# A three-helix minibinder against an XRE family regulator

The starting design is a 67-residue minibinder that lays three helices against an XRE family transcriptional regulator from Bacteroidota.

Target sequence: MSYEKIFKKLQEKYTIEEIAESMMIPAELTEEQEKESREALRQLRLKLQRERTEAEKIRYDTLRLRFQMEDYLKEKEFSPEKSFGKCLEEYIHALRKTKKAFAGDIGIHYTRLSRILHGKEEPNLALMYRLEKHSGQLIPAILWWKLMIKKQEHQIRMDEKTRIEEGRKVKNALESRRPDAPDSSGA

Starting binder: SSKKFKKLKKILKKMIKYFKKNGPPDNYELYILLFKAIIKEAEKYPDDEDAEEAIDLALEAVLVLES

The two are predicted to dock like this:
Amino acid sequence: MSYEKIFKKLQEKYTIEEIAESMMIPAELTEEQEKESREALRQLRLKLQRERTEAEKIRYDTLRLRFQMEDYLKEKEFSPEKSFGKCLEEYIHALRKTKKAFAGDIGIHYTRLSRILHGKEEPNLALMYRLEKHSGQLIPAILWWKLMIKKQEHQIRMDEKTRIEEGRKVKNALESRRPDAPDSSGA
Amino acid sequence: SSKKFKKLKKILKKMIKYFKKNGPPDNYELYILLFKAIIKEAEKYPDDEDAEEAIDLALEAVLVLES
């Protein structure tokens, strides 16, 4: 059973607090180690209560975007507001960078980036590897790829105009019926 | 509420300390699922300071496990 199935079954029976408590690693810390732990955690809390560094904020925003992408990819329906282009725009925004500067970071022309952001050009696999590297592996290439595939699956199901237009270009298509064949294939 | 997020913060702090000292456990993927669930629950309470702190701790815990 996968970890995801195990966790889902736990959530059916227990609260998040109960699950977290049951997953808490047994405290084998001595009293001295607990004192050191409380001081380290106090310093961490003070750092978090003070102004977060820009780099830490960017990493947290990037990781939250990854989780939003993962959740969306579990949904069956395609949502245009969660498309590849929209997720990429949100990523660039989290970085506090202009689109022009970002295009330079990943080694593509700004006009190409603009077309991808607006859904006018499909991203390729090379770009997805660059996005993974750029995020420090926080958002793996496979998630970007799945966003593109989800849109393409939706297009295949819904785009009758393209289906018809591309169908007209085909020669010698197999017949959907066997006009002269005996009815022996139905066994 | 604030009470569950104060409890979750205490648990997350202990987990982060343990992971930094000992590295990720073999079942770290189950912990990632827990942290995602905490973030989802806490996001329902955008004006709750304890909820926001729990989100930050859960995100830090993920970063520690995946580093």

Helix 1 runs past the target's Glu17, Met24 and Ile25 toward Leu41. Helix 2 covers the target's Tyr3, Phe7 and Met23 and reaches Phe67, while helix 3 lies along its Tyr60, Leu63 and Arg64. Every structure and binding effect here comes from computation, not from measurement.

Each design is compared with the baseline, meaning the best one so far. Edits always refer to binder positions.

## Helix 3 and the contacts of helix 1

Grafting E60Q onto the baseline is predicted to loosen its grip on the target. The binder's Glu60 hydrogen-bonds to the target's Tyr60. Glutamine can also hydrogen-bond, so the missing charge may be what matters, but the variant has no reliable pose to check this against.

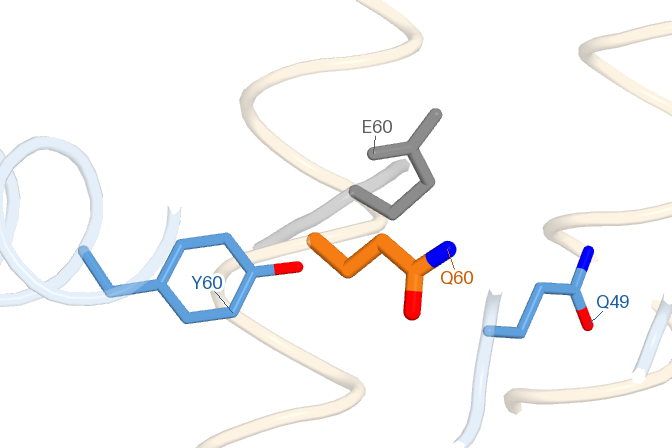
E60Q beside the target's Gln49 and Tyr60, with the old side chain gray, the new one orange and target residues blue. The close-ups each come from a single predicted structure, whose polar contacts are dashed; the discussion ignores those that don't recur across predictions.

Within the binder, the M15L+N27L change decreases predicted affinity. Met15 lies against the target's Met23 and Met24, and Asn27 meets its Tyr3. Branched leucine may fit less well than flexible methionine, but the placement is uncertain and either edit could be responsible.

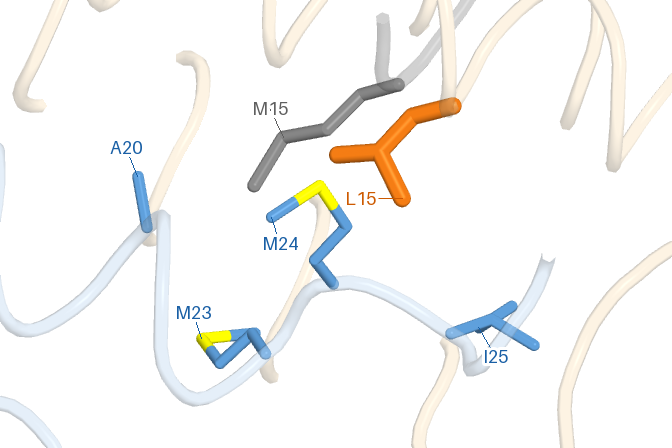
M15L with the target's Ala20, Met23, Met24 and Ile25.

For L59I, the model expects binding to fall. The binder's Leu59 nestles among the target's Tyr60, Leu63, Arg64 and Phe67. Isoleucine is the same size but branches nearer the backbone, which suggests that shape matters here, although no dependable pose shows how.

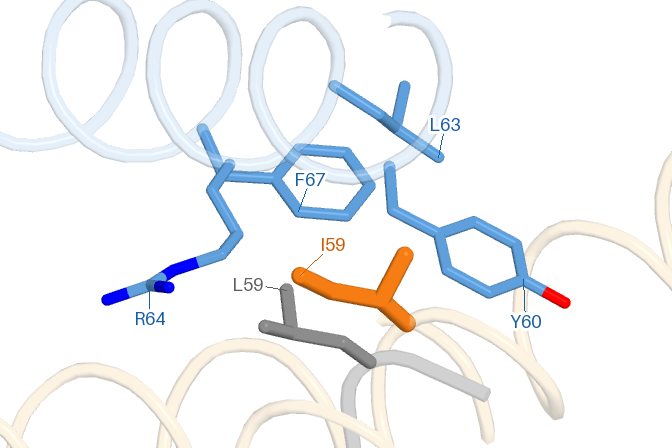
L59I among the target's Tyr60, Leu63, Arg64 and Phe67.

With K17E+L63K, the binder may well bind less avidly, according to the model. Lys17 rests against the target's Ser37, and the binder's Leu63 against the target's Tyr60 and Leu63. A charge in that nonpolar contact is plausibly costly, but the edits come together and the pose is unresolved. The starting design remains the baseline.

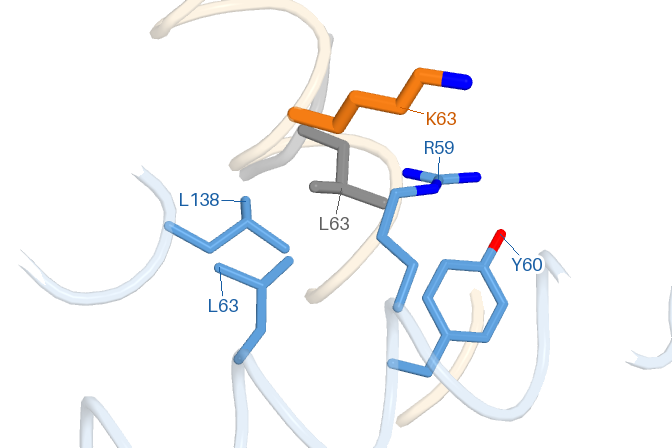
L63K near the target's Arg59, Tyr60, Leu63 and Leu138.

## Helix 2 and the rim of the interface

Grafting K21L+K36R onto the baseline improves its predicted grip. Lys21 only grazes the target's Gln33, and Leu21 finds no consistent partner. Lys36 touches the target's Phe67 and forms a salt bridge with Glu70. Arg36 keeps both, adds a salt bridge to Asp71 and hydrogen-bonds to the Phe67 backbone, despite the like charge of the target's Lys74 nearby.

Arginine's broad guanidinium group can serve several acceptors at once, which may explain the gain, though neither edit is tested alone. Both carry forward into the new baseline.

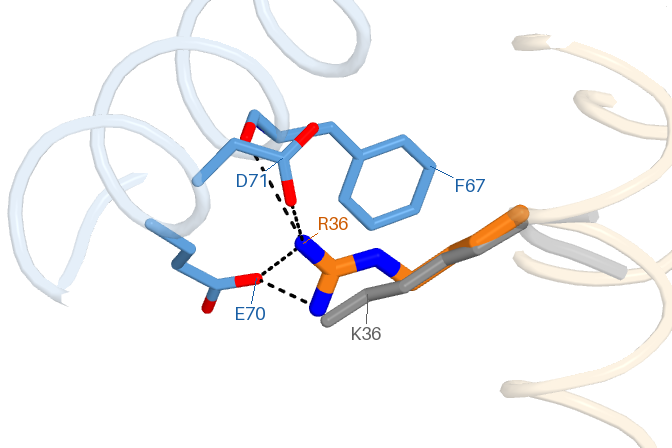
K36R with the target's Phe67, Glu70 and Asp71.

Within the binder, the Y18W+F19Y change leaves predicted affinity about the same. Trp18 leans on the target's Ile25 as Tyr18 does, while Tyr19 lacks the steady contact Phe19 has with that residue. The larger ring brings no new partner, and the baseline stays.

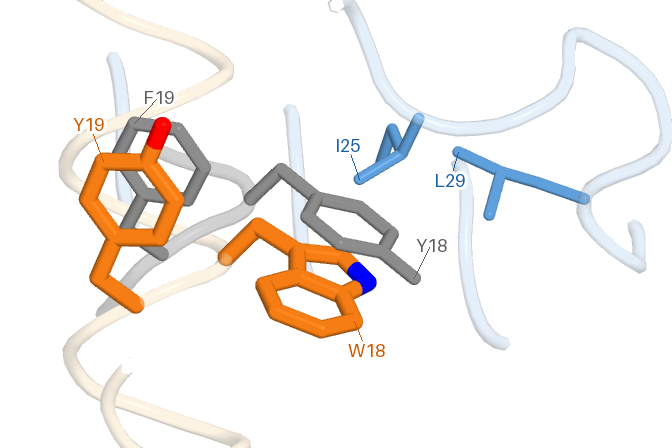
Y18W+F19Y beside the target's Ile25 and Leu29.

For Y18D+E43M, the model expects binding to fall sharply. Aspartate replaces the ring covering the target's Ile25 with a small charged group, and methionine cannot reproduce Glu43's salt bridge to the target's Arg64. Both losses could matter, but the variant cannot be placed with confidence.

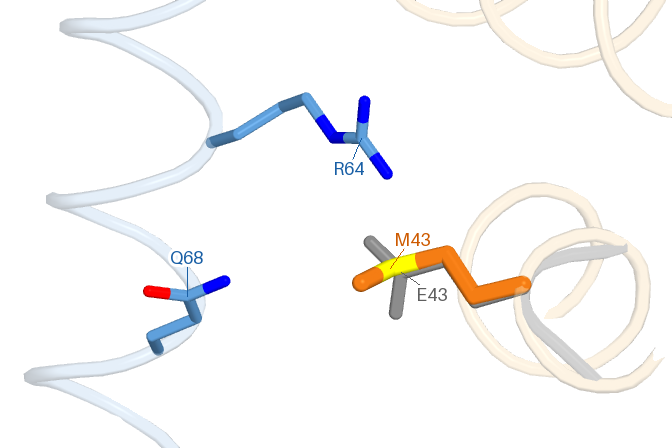
E43M, laid onto the earlier design's pose, with the target's Arg64 and Gln68.

With E29D+I39E, the binder is predicted to bind less avidly. Asp29 still meets the target's Tyr3, as Glu29 does. Glu39, however, gives up Ile39's contact with the target's Phe67 and merely brushes Arg64. The binder's Leu59 picks up contact with Phe67, but its Lys17 loses a hydrogen bond to the target's Ser37. Removing a nonpolar partner from the Phe67 ring is a likely cost.

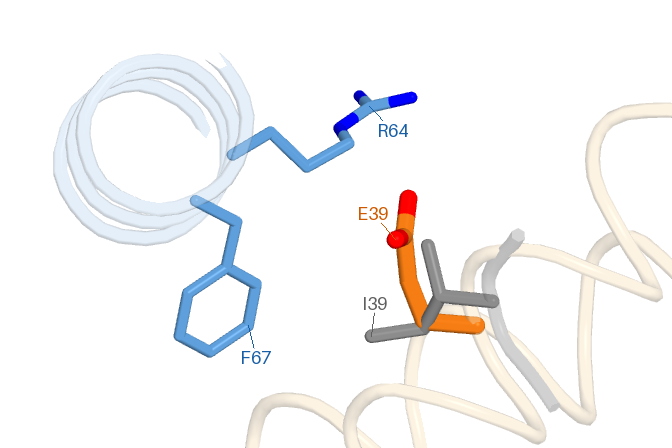
I39E near the target's Arg64 and Phe67.

Grafting A37L+E43K onto the baseline is expected to loosen its grip considerably. Ala37 sits against the target's Phe7, and lysine at 43 turns an attraction to the target's Arg64 into a potential repulsion. With no trustworthy pose, leucine's share of the loss is unclear.

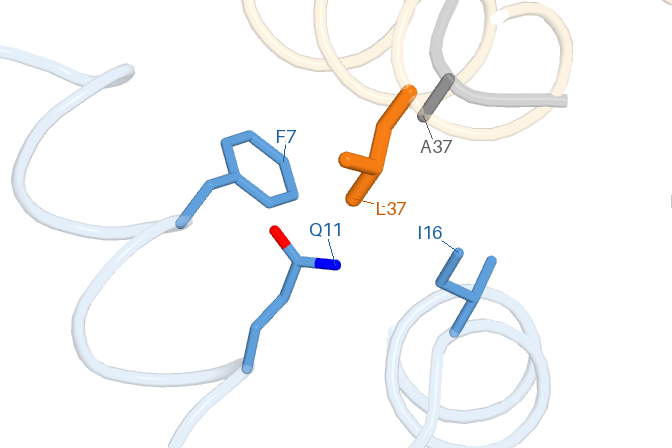
A37L with the target's Phe7, Gln11 and Ile16.

Within the binder, the K4Y+E43K change decreases predicted affinity. Tyr4 lies against the target's Glu17 as Lys4 does, and the binder's Lys7 gains a salt bridge there. Lys43 makes no lasting contact, so the bridge to the target's Arg64 is gone. Every design that replaces Glu43 fares worse, which points to a role for its charge, though each carries a second edit.

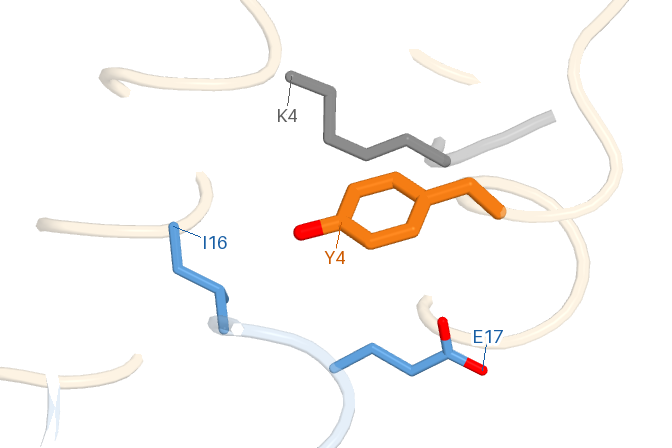
K4Y beside the target's Ile16 and Glu17.

## Around the target's Met23, Phe7 and Tyr60

For M15A+E66Y, the model expects binding to fall. Ala15 still reaches the target's Met24 but falls short of Met23, and the binder's Tyr18 comes away from Ile25. Tyr66 trades Glu66's salt bridge with the target's Arg66 for glancing contact with Leu63 and Arg66. Lost nonpolar surface and lost charge pairing may both contribute.

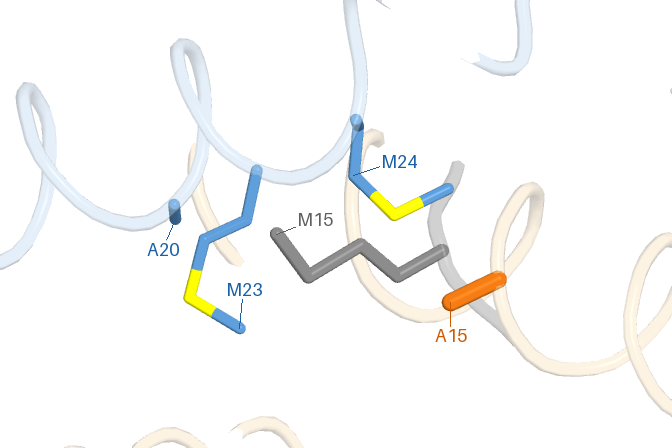
M15A with the target's Ala20, Met23 and Met24.

With D56G+E60D, the modelled binder may well bind less avidly. Asp60 preserves the hydrogen bond to the target's Tyr60. Gly56 hardly reaches that ring and loses Asp56's salt bridge to the target's Arg52. Glycine also tends to destabilize helices, so it is the likelier cause, though the shorter acid at 60 could contribute.

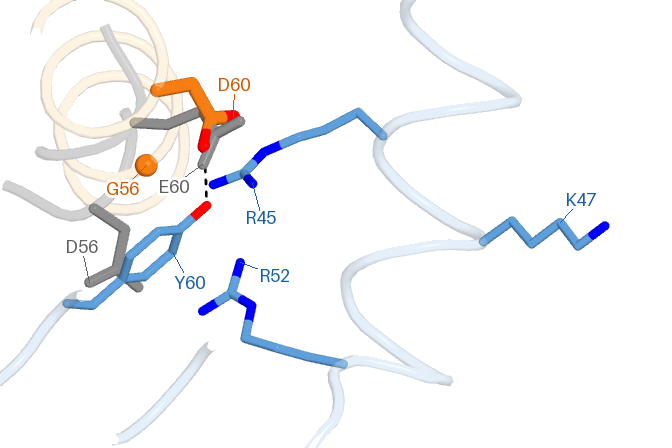
D56G+E60D with the target's Arg45, Lys47, Arg52 and Tyr60.

Grafting A37E onto the baseline leaves its predicted grip essentially unchanged. Glu37 keeps alanine's contact with the target's Phe7 and adds a hydrogen bond to Gln11. There is evidently room for a longer side chain, but the cost of taking a carboxylate partly out of water may cancel the new bond. The edit is not kept.

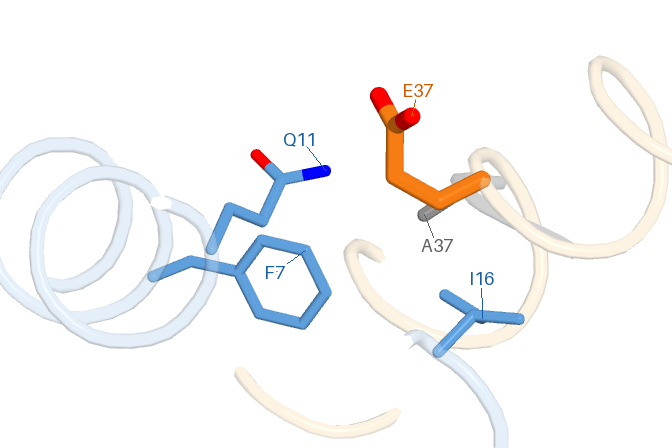
A37E with the target's Phe7, Gln11 and Ile16.

## The target's Leu41 helix and Tyr60 face

Within the binder, the K13I+D56Y change greatly increases predicted affinity. Lys13 has no stable partner in the baseline, whereas Ile13 settles against the target's Leu41 and Leu44, a natural match for a nonpolar side chain. Tyr56 gives up aspartate's salt bridge but lies against the target's Arg52 and Tyr60.

An aromatic ring suits both arginine and tyrosine, so surface coverage may matter more than charge at 56. The gain belongs to the pair, and both edits join the baseline.

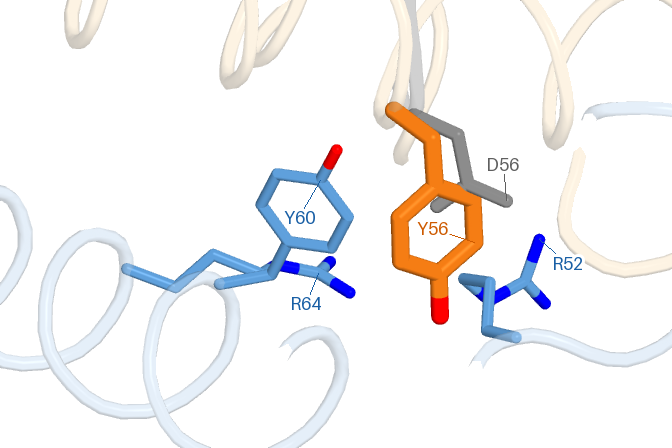
D56Y with the target's Arg52, Tyr60 and Arg64.

For L34A+L59M, the model expects binding to fall steeply. Leu34 spans the target's Phe7, Ile16, Ala20 and Met23, but alanine reaches only Phe7 and Met23, probably leaving a gap. Met59 retains leucine's contacts with the target's Tyr60, Leu63 and Arg64 while losing Phe67. Both nonpolar patches are less well filled, and the blame cannot be divided.

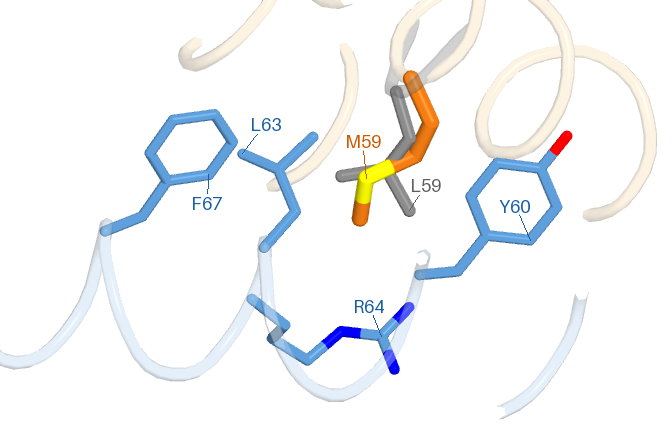
L59M among the target's Tyr60, Leu63, Arg64 and Phe67.

With K17V, the binder is predicted to bind more avidly. Valine keeps lysine's contacts with the target's Ser37 and Ala40 and adds Leu41, although the binder's Ile13 lets go of that leucine. A compact nonpolar group probably suits this surface better than a long charged one. This single edit carries forward.

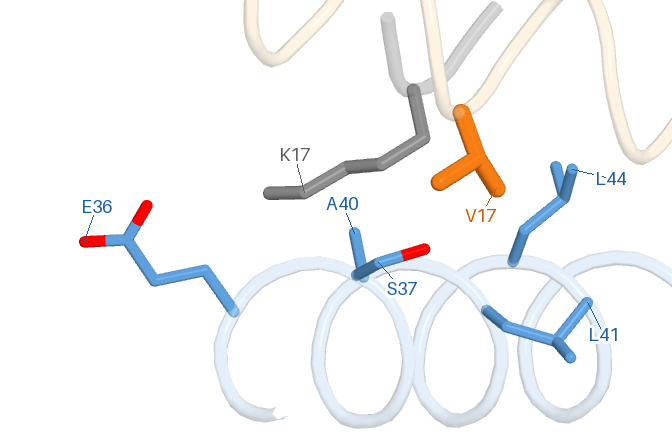
K17V with the target's Glu36, Ser37, Ala40, Leu41 and Leu44.

## What the target wants from a binder

The best design overall carries K13I+K17V+K21L+K36R+D56Y. Its interface is modelled with confidence, and it is predicted to bind far better than the start.

Final binder: SSKKFKKLKKILIKMIVYFKLNGPPDNYELYILLFRAIIKEAEKYPDDEDAEEAIYLALEAVLVLES

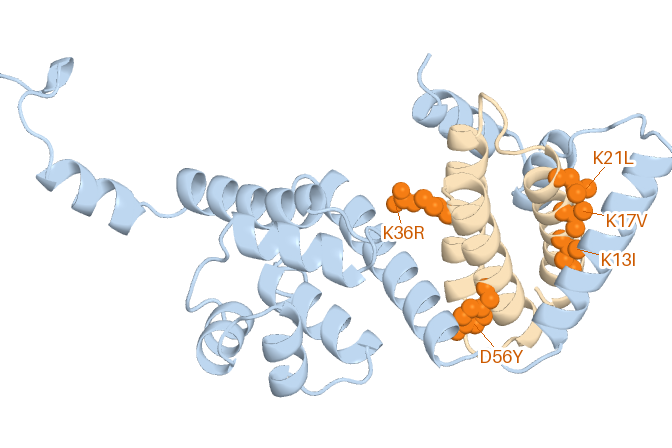
The final complex, with the target pale blue, the binder pale orange and the side chains that differ from the start as orange spheres.

The predictions favor nonpolar side chains along helix 1, where the binder's Ile13, Val17 and Leu21 end up facing the target from Glu36 to Leu48. They also favor keeping Met15 and Leu34 at the target's Met23 patch, an aromatic at 18 over its Ile25, and Ile39, Leu59, Leu63 and an aromatic at 56 along its face from Tyr60 to Phe67.

Charges are favored where they have partners: Arg36 with the target's Glu70 and Asp71, Glu43 with its Arg64, Glu66 with its Arg66, and Glu60, which in the final model pairs with the target's Lys47 as well as bonding to Tyr60.

The predictions argue against shrinking the nonpolar anchors, putting charges in their place or removing the acid at 43, though that evidence comes from paired edits. The single edits L59I and E60Q show that even conservative swaps on helix 3 can lower predicted binding.